# Residue replacements in a minibinder against AbaA

The starting design is a 65-residue minibinder with one helix and several strands, and its predicted structure gives it no reliable placement on the target, AbaA. All structures and outcomes here are computed, and none is measured in an experiment.

Target sequence: MRSASTEQPSSERPVRHAPPTGVARTTPLTALSRVPWGDIQDSTGSAAAIPLLLHGIAWGDADTARAALDDLRKRICQYGFVTEQATAATVPFLWELAQLPHVTCRARIIELLKAIADARQWESTAAAYPKLLNRRENPVVWERAARQAVRARRGELNRLLAEQDAEIARATTELARVLAE

Starting binder sequence: MEEISRKEIREAAAMFAARLDSPLAEPGREDEDVFEFPGTSAYLDGDILVVRYADGSVKRFRVTD

Structure prediction before any mutation:
């Protein structure tokens, strides 16, 4: 219960350092492989395509990134509604991409985070028309999980609030308002 | 088979339509016999509302007046 292993420093600090260009630096999207995308759903069925879309947003030119974000939005937050299992799993990567200066659609990513944080449509539908819900999907649970995933990283706002770009600043202010509740 | 009234269908569709902000969304813009909920699709097959969900499952409702 109380730790008596104070003599093992290797378990409590990184023992390996690499140059900034190596593995010690946080390369974007390195945690993608830790999510079982093929076993979870987006609006098209399997979420297996989401990693490719996130990569396109991170490293594509402006047209490629915009198209990938449009497709991703359709897959995880169609029409501003969160109805998919994959949405919560995608949120950490959206926060990551929003912080990257070279990403050309950062304001739109922040707007997507806001839409997810604000999503209560399935909660409302379950209250009014429970027979329309698919018990196995349980979109109310997925909607809530996605909202919580955005809120769990609200500390990331501090870096975004220092942005000089007007569109990013506006989108960040709106997201901050929703997260303040 | 569960039942659903045409009034309930219209109210559910309007609830989703009223909450859509996307320019890609065309709720209530219909050929009358087809509508979409986010993450689902629905259509009429005679007197049966067929609802398809993102996981591929289907629910059917007998439509009442």
């Amino acid at each position: 219960m109380r730790s008596a292993s104070t003599e093992q420093p290797s378990s409590e600090r990184p023992v390996r350092h690499a140059p900034p260009t190596g593995v010690a630096r946080t390369t974007p999207l390195t945690a993608l492989s830790r999510v079982p995308w093929g076993d979870i759903q987006d609006s098209t069925g399997s979420a297996a395509a989401i990693p490719l879309l996130l990569h396109g947003i991170a490293w594509g030119d402006a047209d490629t990134a915009r198209a990938a974000l449009d497709d991703l939005r359709k897959r995880i937050c169609q029409y501003g509604f969160v109805t998919e299992q994959a949405t919560a799993a995608t949120v950490p990567f959206l926060w990551e991409l929003a912080q990257l200066p070279h990403v050309t659609c950062r304001a739109r990513i922040i707007e997507l985070l806001k839409a997810i944080a604000d999503a209560r449509q399935w909660e409302s539908t379950a209250a009014a028309y429970p027979k329309l819900l698919n018990r196995r999907e349980n979109p109310v649970v997925w909607e809530r999980a996605a909202r919580q995933a955005v809120r769990a990283r609200r500390g990331e706002l501090n870096r975004l609030l220092a942005e000089q770009d007007a569109e990013i600043a506006r989108a960040t202010t709106e997201l901050a308002r929703v997260l303040a509740e | 088979m569960e039942e659903i009234s045409r009034k309930e269908i219209r109210e559910a569709a309007a609830m989703f339509a009223a909450r859509l902000d996307s320019p890609l969304a065309e709720p209530g813009r219909e050929d009358e016999d087809v509508f979409e909920f986010p993450g689902t699709s629905a259509y009429l097959d005679g007197d049966i509302l067929v609802v398809r969900y993102a996981d591929g499952s289907v629910k059917r409702f007998r439509v009442t007046d």

Each variant is made from, and compared with, the incumbent, meaning the best design up to that point. Replacements are always in the binder, and AbaA residues are marked as the target's.

## A12L+M15V+A54G

Ala12 and Met15 in the helix become leucine and valine, and Ala54 in a loop becomes glycine. None has an assignable partner in the start. The variant ranks lower and is set aside. Its placement is also uncertain, so contacts offer no explanation, although valine generally suits a helix less well than methionine.

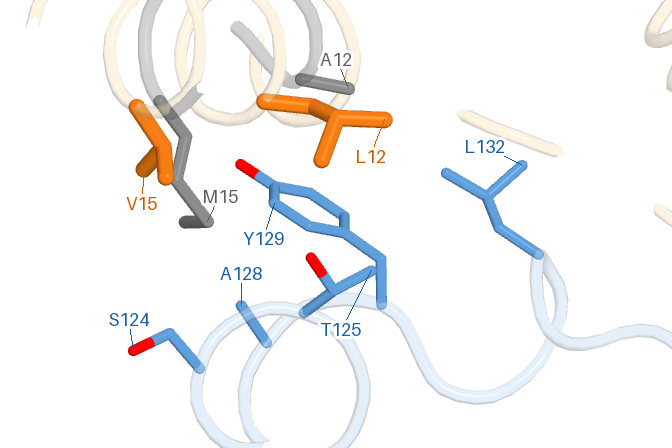
A12L and M15V near target Thr125, Tyr129 and Leu132, with old side chains gray, new ones orange and target residues blue. Throughout, dashed lines are the polar contacts of just the one model drawn; some don't hold up in repeat predictions, and the text doesn't count them.

## E2K+E11Q

Two glutamates without known contacts change, Glu2 in a loop to lysine and Glu11 in the helix to glutamine. The calculation disfavors the pair. The binder becomes less negative but still finds no definite position, and neither replacement can be singled out.

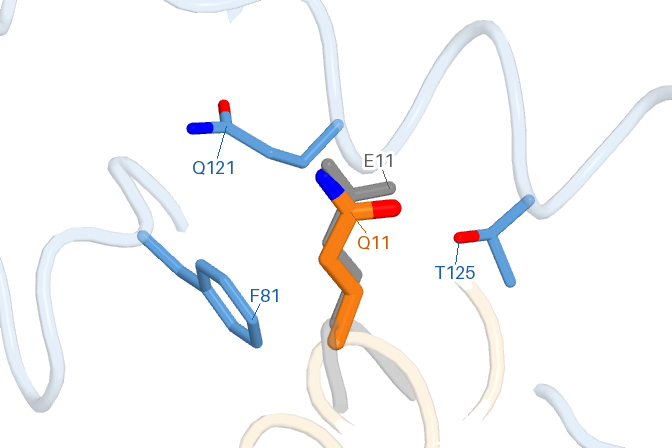
E11Q in superposed binders, with target Phe81, Gln121 and Thr125.

## Y53K

Lysine replaces Tyr53 on the fourth strand, whose partners in the start are undefined. This is computed to be unfavorable. No dependable interface emerges, but because the replacement stands alone, it suggests that an aromatic ring serves the fold or the interface better here than a flexible, charged chain.

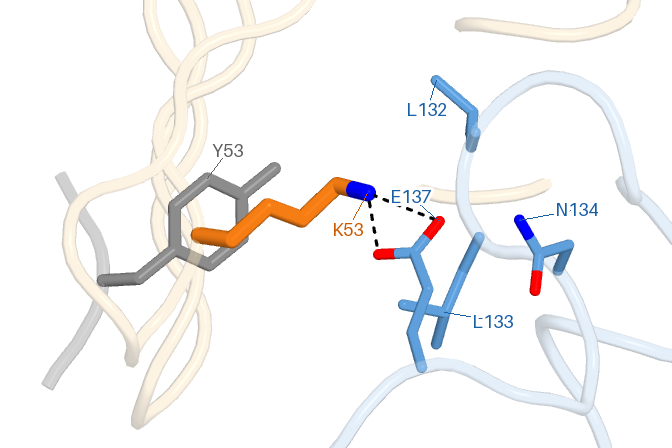
Y53K with target Leu132, Leu133, Asn134 and Glu137.

## E8A+E11M

The helix residues Glu8 and Glu11, neither with an established contact, become nonpolar alanine and methionine. The result ranks below the start, which remains the incumbent. The added nonpolar surface does not settle the binder on the target, and the cause of the drop is unclear.

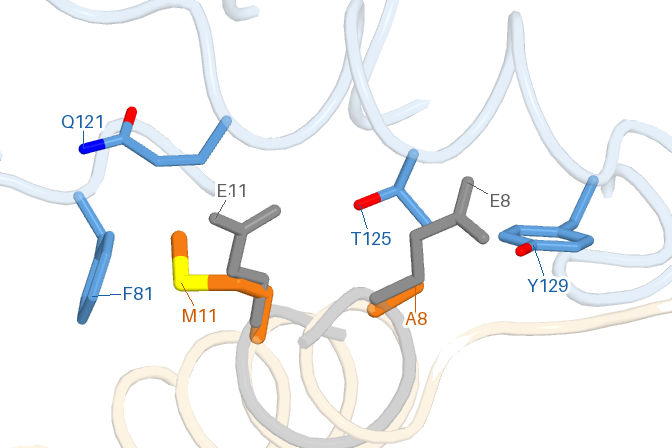
E8A and E11M in superposed binders, with target Phe81, Gln121, Thr125 and Tyr129.

## E3L

Glu3 on the first strand, again without a defined partner, becomes leucine. The ranking is essentially unchanged, and the replacement is not kept. Placement stays unresolved, and the charge at this position seems to matter little in this background.

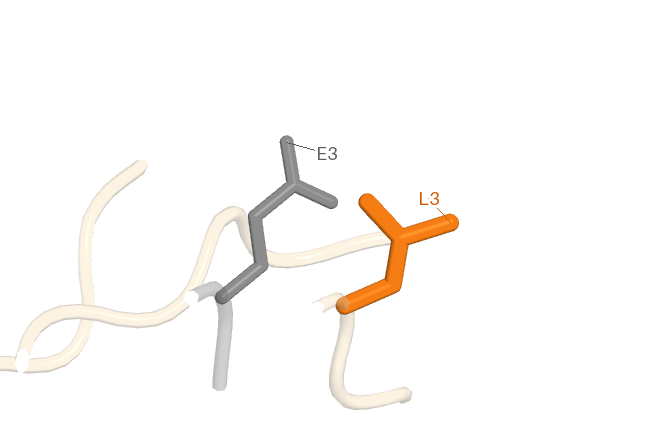
E3L, with no target residue near enough to be drawn.

## L20N

Leu20 in the helix, which has no assignable contact, gives way to the similarly sized but polar asparagine. This variant ranks higher and becomes the incumbent.

The binder now takes a definite position, with Asn20 resting against target Tyr79 and Phe81. The gain belongs to this one replacement. An amide can lie against aromatic rings while tolerating solvent, and asparagine often suits the end of a helix, so either property may contribute.

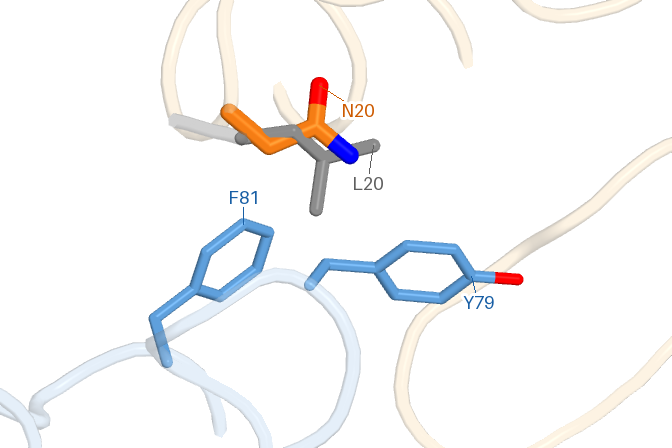
L20N with target Tyr79 and Phe81.

## M15Y+R19T+D33P

In the helix, Met15 lies against target Tyr129, while Arg19 meets target Phe81 and hydrogen bonds to target Gln121 and Ser124. They become tyrosine and threonine, and Asp33, a loop residue with no persistent contact, becomes proline. The calculation strongly favors the combination, and all three are carried forward.

Tyr15 keeps the contact with target Tyr129, Thr19 only grazes target Tyr79, and Pro33 has no lasting partner. Binder Phe16 moves from target Tyr79 and Val82 to target Thr125 and Tyr129, and the hydrogen bond from binder Glu11 to target Tyr129 gives way to one involving backbone. The helix may be better seated despite losing the arginine's bonds, and proline may stiffen the loop, but the contributions cannot be separated.

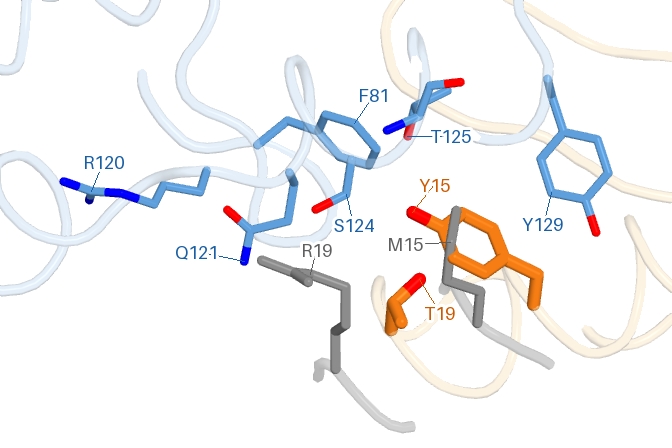
M15Y and R19T with target Phe81, Gln121, Ser124, Thr125 and Tyr129.

## E3K+I4F+Y53N

On the first strand, Glu3 makes a backbone hydrogen bond with target Lys131, and Ile4 leans on the same residue. Tyr53 hydrogen bonds to the backbone of target Leu132 and lies along target Leu132, Leu133 and Asn134. With lysine, phenylalanine and asparagine in their respective places, the design ranks far lower and is dropped.

The binder shifts. Phe4 and Phe16 reach target Leu132, but Lys3 and Asn53 hold no regular contact. Binder Phe37, Pro38 and Asp55 lose their respective contacts with target Leu133, Thr83 and Asn134. Removing the tyrosine is a plausible cause, in line with Y53K, though the other replacements may share the cost.

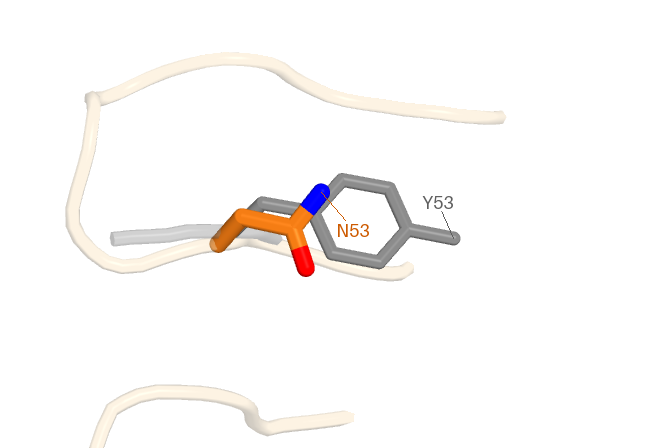
Y53N in superposed binders, with no target residue within drawing distance.

## I4Y+T19L

Ile4, which sits against target Lys131, becomes tyrosine, and Thr19, which just brushes target Tyr79, becomes leucine. The pair is computed to be favorable and enters the incumbent.

Tyr4 spans target Lys131 and Leu132, and Leu19 rests on target Phe81. Binder Tyr15 gains packing with target Thr125, as does binder Phe16 with target Leu132. The backbone hydrogen bonds of binder Glu3 and Glu11 to the target disappear, along with a salt bridge from binder Glu8 to target Lys131. Broader nonpolar contact appears to outweigh these polar losses, although neither replacement is tested alone.

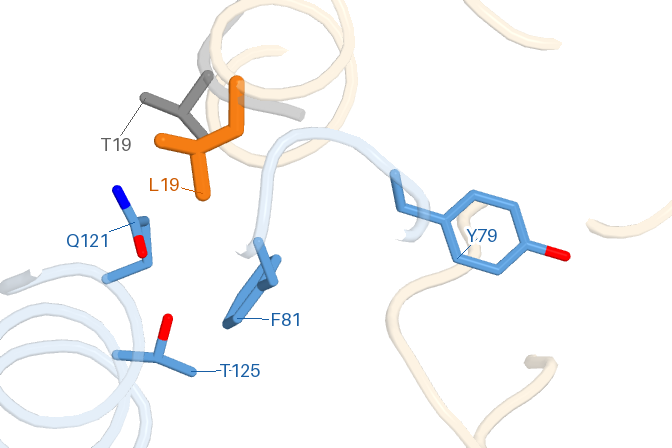
T19L with target Tyr79, Phe81, Gln121 and Thr125.

## Y15F+F16N+F37I

Tyr15 hydrogen bonds to target Thr125 and lies against it and target Tyr129. Its helix neighbor Phe16 touches target Phe81, Thr125 and Leu132, while Phe37 on the second strand meets target Phe81, Trp122, Leu132 and Leu133. Changing them to phenylalanine, asparagine and isoleucine is heavily disfavored by the calculation, so the incumbent stands.

The variant has no reliable placement. It loses a hydrogen-bonding hydroxyl and two rings that cover a largely hydrophobic patch, and any of these losses could be responsible.

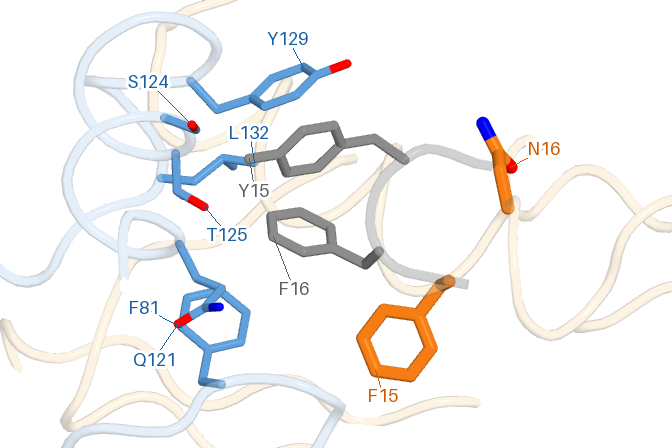
F16N and Y15F in superposed binders, with target Phe81, Thr125, Tyr129 and Leu132.

## E11L+S57H

Leucine replaces Glu11, which lightly touches target Tyr129, and histidine replaces Ser57 on the fifth strand, which skims target Asn134 and Arg136. The variant ranks far below the incumbent and is not retained. Its position on the target becomes uncertain, an effect that such marginal contacts do not explain.

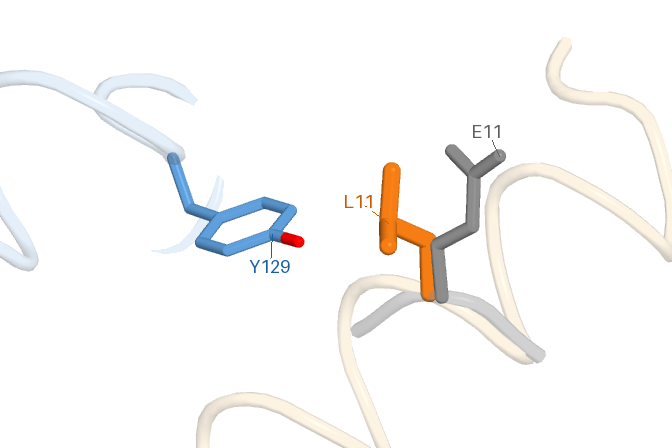
E11L in superposed binders, beside target Tyr129.

## Y4W+L19W+Y53V

Tryptophan replaces both Tyr4, which covers target Lys131 and Leu132, and Leu19, which contacts target Phe81. Valine replaces Tyr53, which runs along target Leu132 to Asn134. The set is computed to be highly unfavorable, leaving the incumbent in place.

Trp4 meets target Tyr129 and Leu132, and Trp19 meets target Phe81 and Gln121. Val53 scarcely reaches target Leu132 and Asn134 and lacks the tyrosine's hydrogen bond, while binder Phe61 loses target Leu132. New contacts, including a hydrogen bond from binder Tyr15 to target Ser124, do not compensate. Losing Tyr53 is again a likely factor, though the bulky tryptophans may also fit poorly.

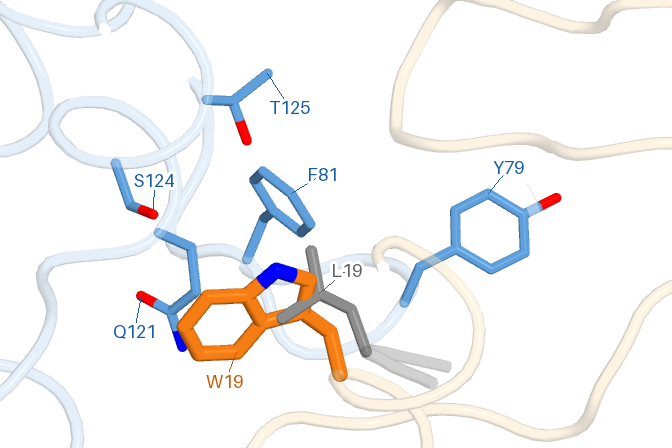
L19W with target Tyr79, Phe81, Gln121, Ser124 and Thr125.

## E36D+G39P+Y53N

Glu36 on the second strand, which lies against target Tyr79 and hydrogen bonds to it, becomes aspartate. Gly39, in a loop without a regular target partner, becomes proline, and Tyr53, bonded to the backbone of target Leu132, becomes asparagine. The calculation strongly disfavors this variant, and nothing is carried forward.

No trustworthy interface remains. The shorter side chains may fall short of their partners on both sides of the site, and proline may distort the loop.

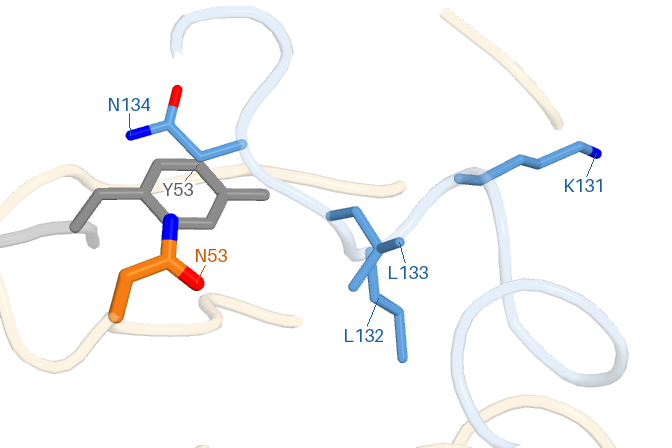
Y53N in superposed binders, with target Lys131, Leu132, Leu133 and Asn134.

## E11L+D55N+F61R

Glu11 grazes target Tyr129, the loop residue Asp55 hydrogen bonds to target Asn134, and Phe61 on the fifth strand lies over target Lys131 and Leu132. With leucine, asparagine and arginine at these positions, the design ranks much lower, and the incumbent is kept.

The binder again lacks a clear placement. Arginine would put a positive charge near target Lys131 in place of a nonpolar ring, which may be costly. However, E11L also appears in an earlier steep drop, so F61R cannot take the blame alone.

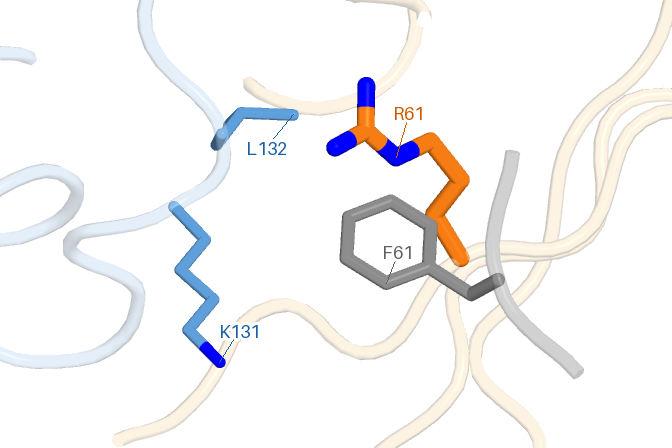
F61R with target Lys131 and Leu132.

## Y4E+L19S+F61Y

Tyr4 and Phe61, both against target Lys131 and Leu132, become glutamate and tyrosine, and Leu19, against target Phe81, becomes serine. This combination is computed to be very unfavorable and is discarded.

The prediction no longer settles on an interface, possibly because nonpolar contact is reduced at two separate places. An earlier incumbent tolerates the small, polar Thr19, so serine alone may not account for the result.

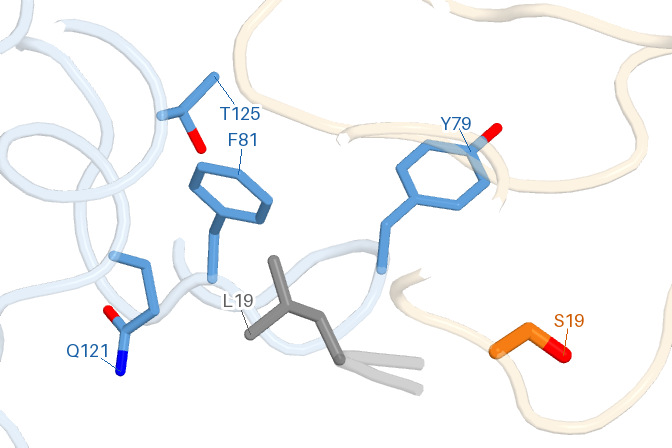
L19S in superposed binders, with target Tyr79, Phe81, Gln121 and Thr125.

## I4Y+M15Y+R19L+L20N+D33P

The best design overall is the incumbent formed by I4Y+T19L. It carries five replacements relative to the start, ranks far higher than it, and has a well-defined predicted interface.

Final binder sequence: MEEYSRKEIREAAAYFAALNDSPLAEPGREDEPVFEFPGTSAYLDGDILVVRYADGSVKRFRVTD

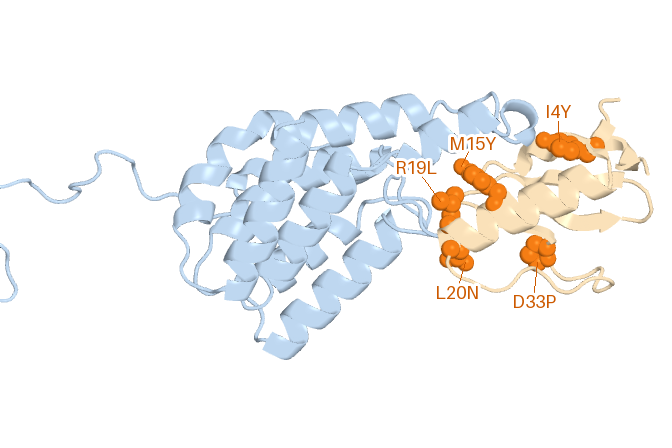
The whole final complex, with the target pale blue, the binder pale orange and side chains that differ from the start as orange spheres.

## What AbaA wants from a binder

The predictions favor aromatic and other nonpolar side chains over target Phe81, Trp122, Leu132 and Leu133. Binder Phe16 and Phe37 occupy the center of this patch, with Leu19, Phe35 and Pro38 around them. The rings of Tyr4 and Phe61 cover target Lys131 and Leu132, while Ala12 and Tyr15 meet target Tyr129.

Around that center, they favor side chains that combine packing with hydrogen bonding: Tyr15 at target Thr125, Glu36 at target Tyr79, and Tyr53 at target Leu132. Binder Asp55 bonds to target Asn134, and Lys59 to the backbone of target Lys131 and Leu133, despite the nearby positive charge of target Arg135. Single replacements support two preferences directly, asparagine over leucine at position 20 and tyrosine over lysine at position 53.

Every variant that removes Tyr53 ranks lower. So does every variant that replaces Glu11, although it never changes alone and its contacts do not show why. Combined replacements also argue against removing the rings at positions 16 and 37 or placing charges at positions 4 and 61. For predicted binding, preserving this aromatic framework appears more valuable than adding bulk or retaining every polar contact.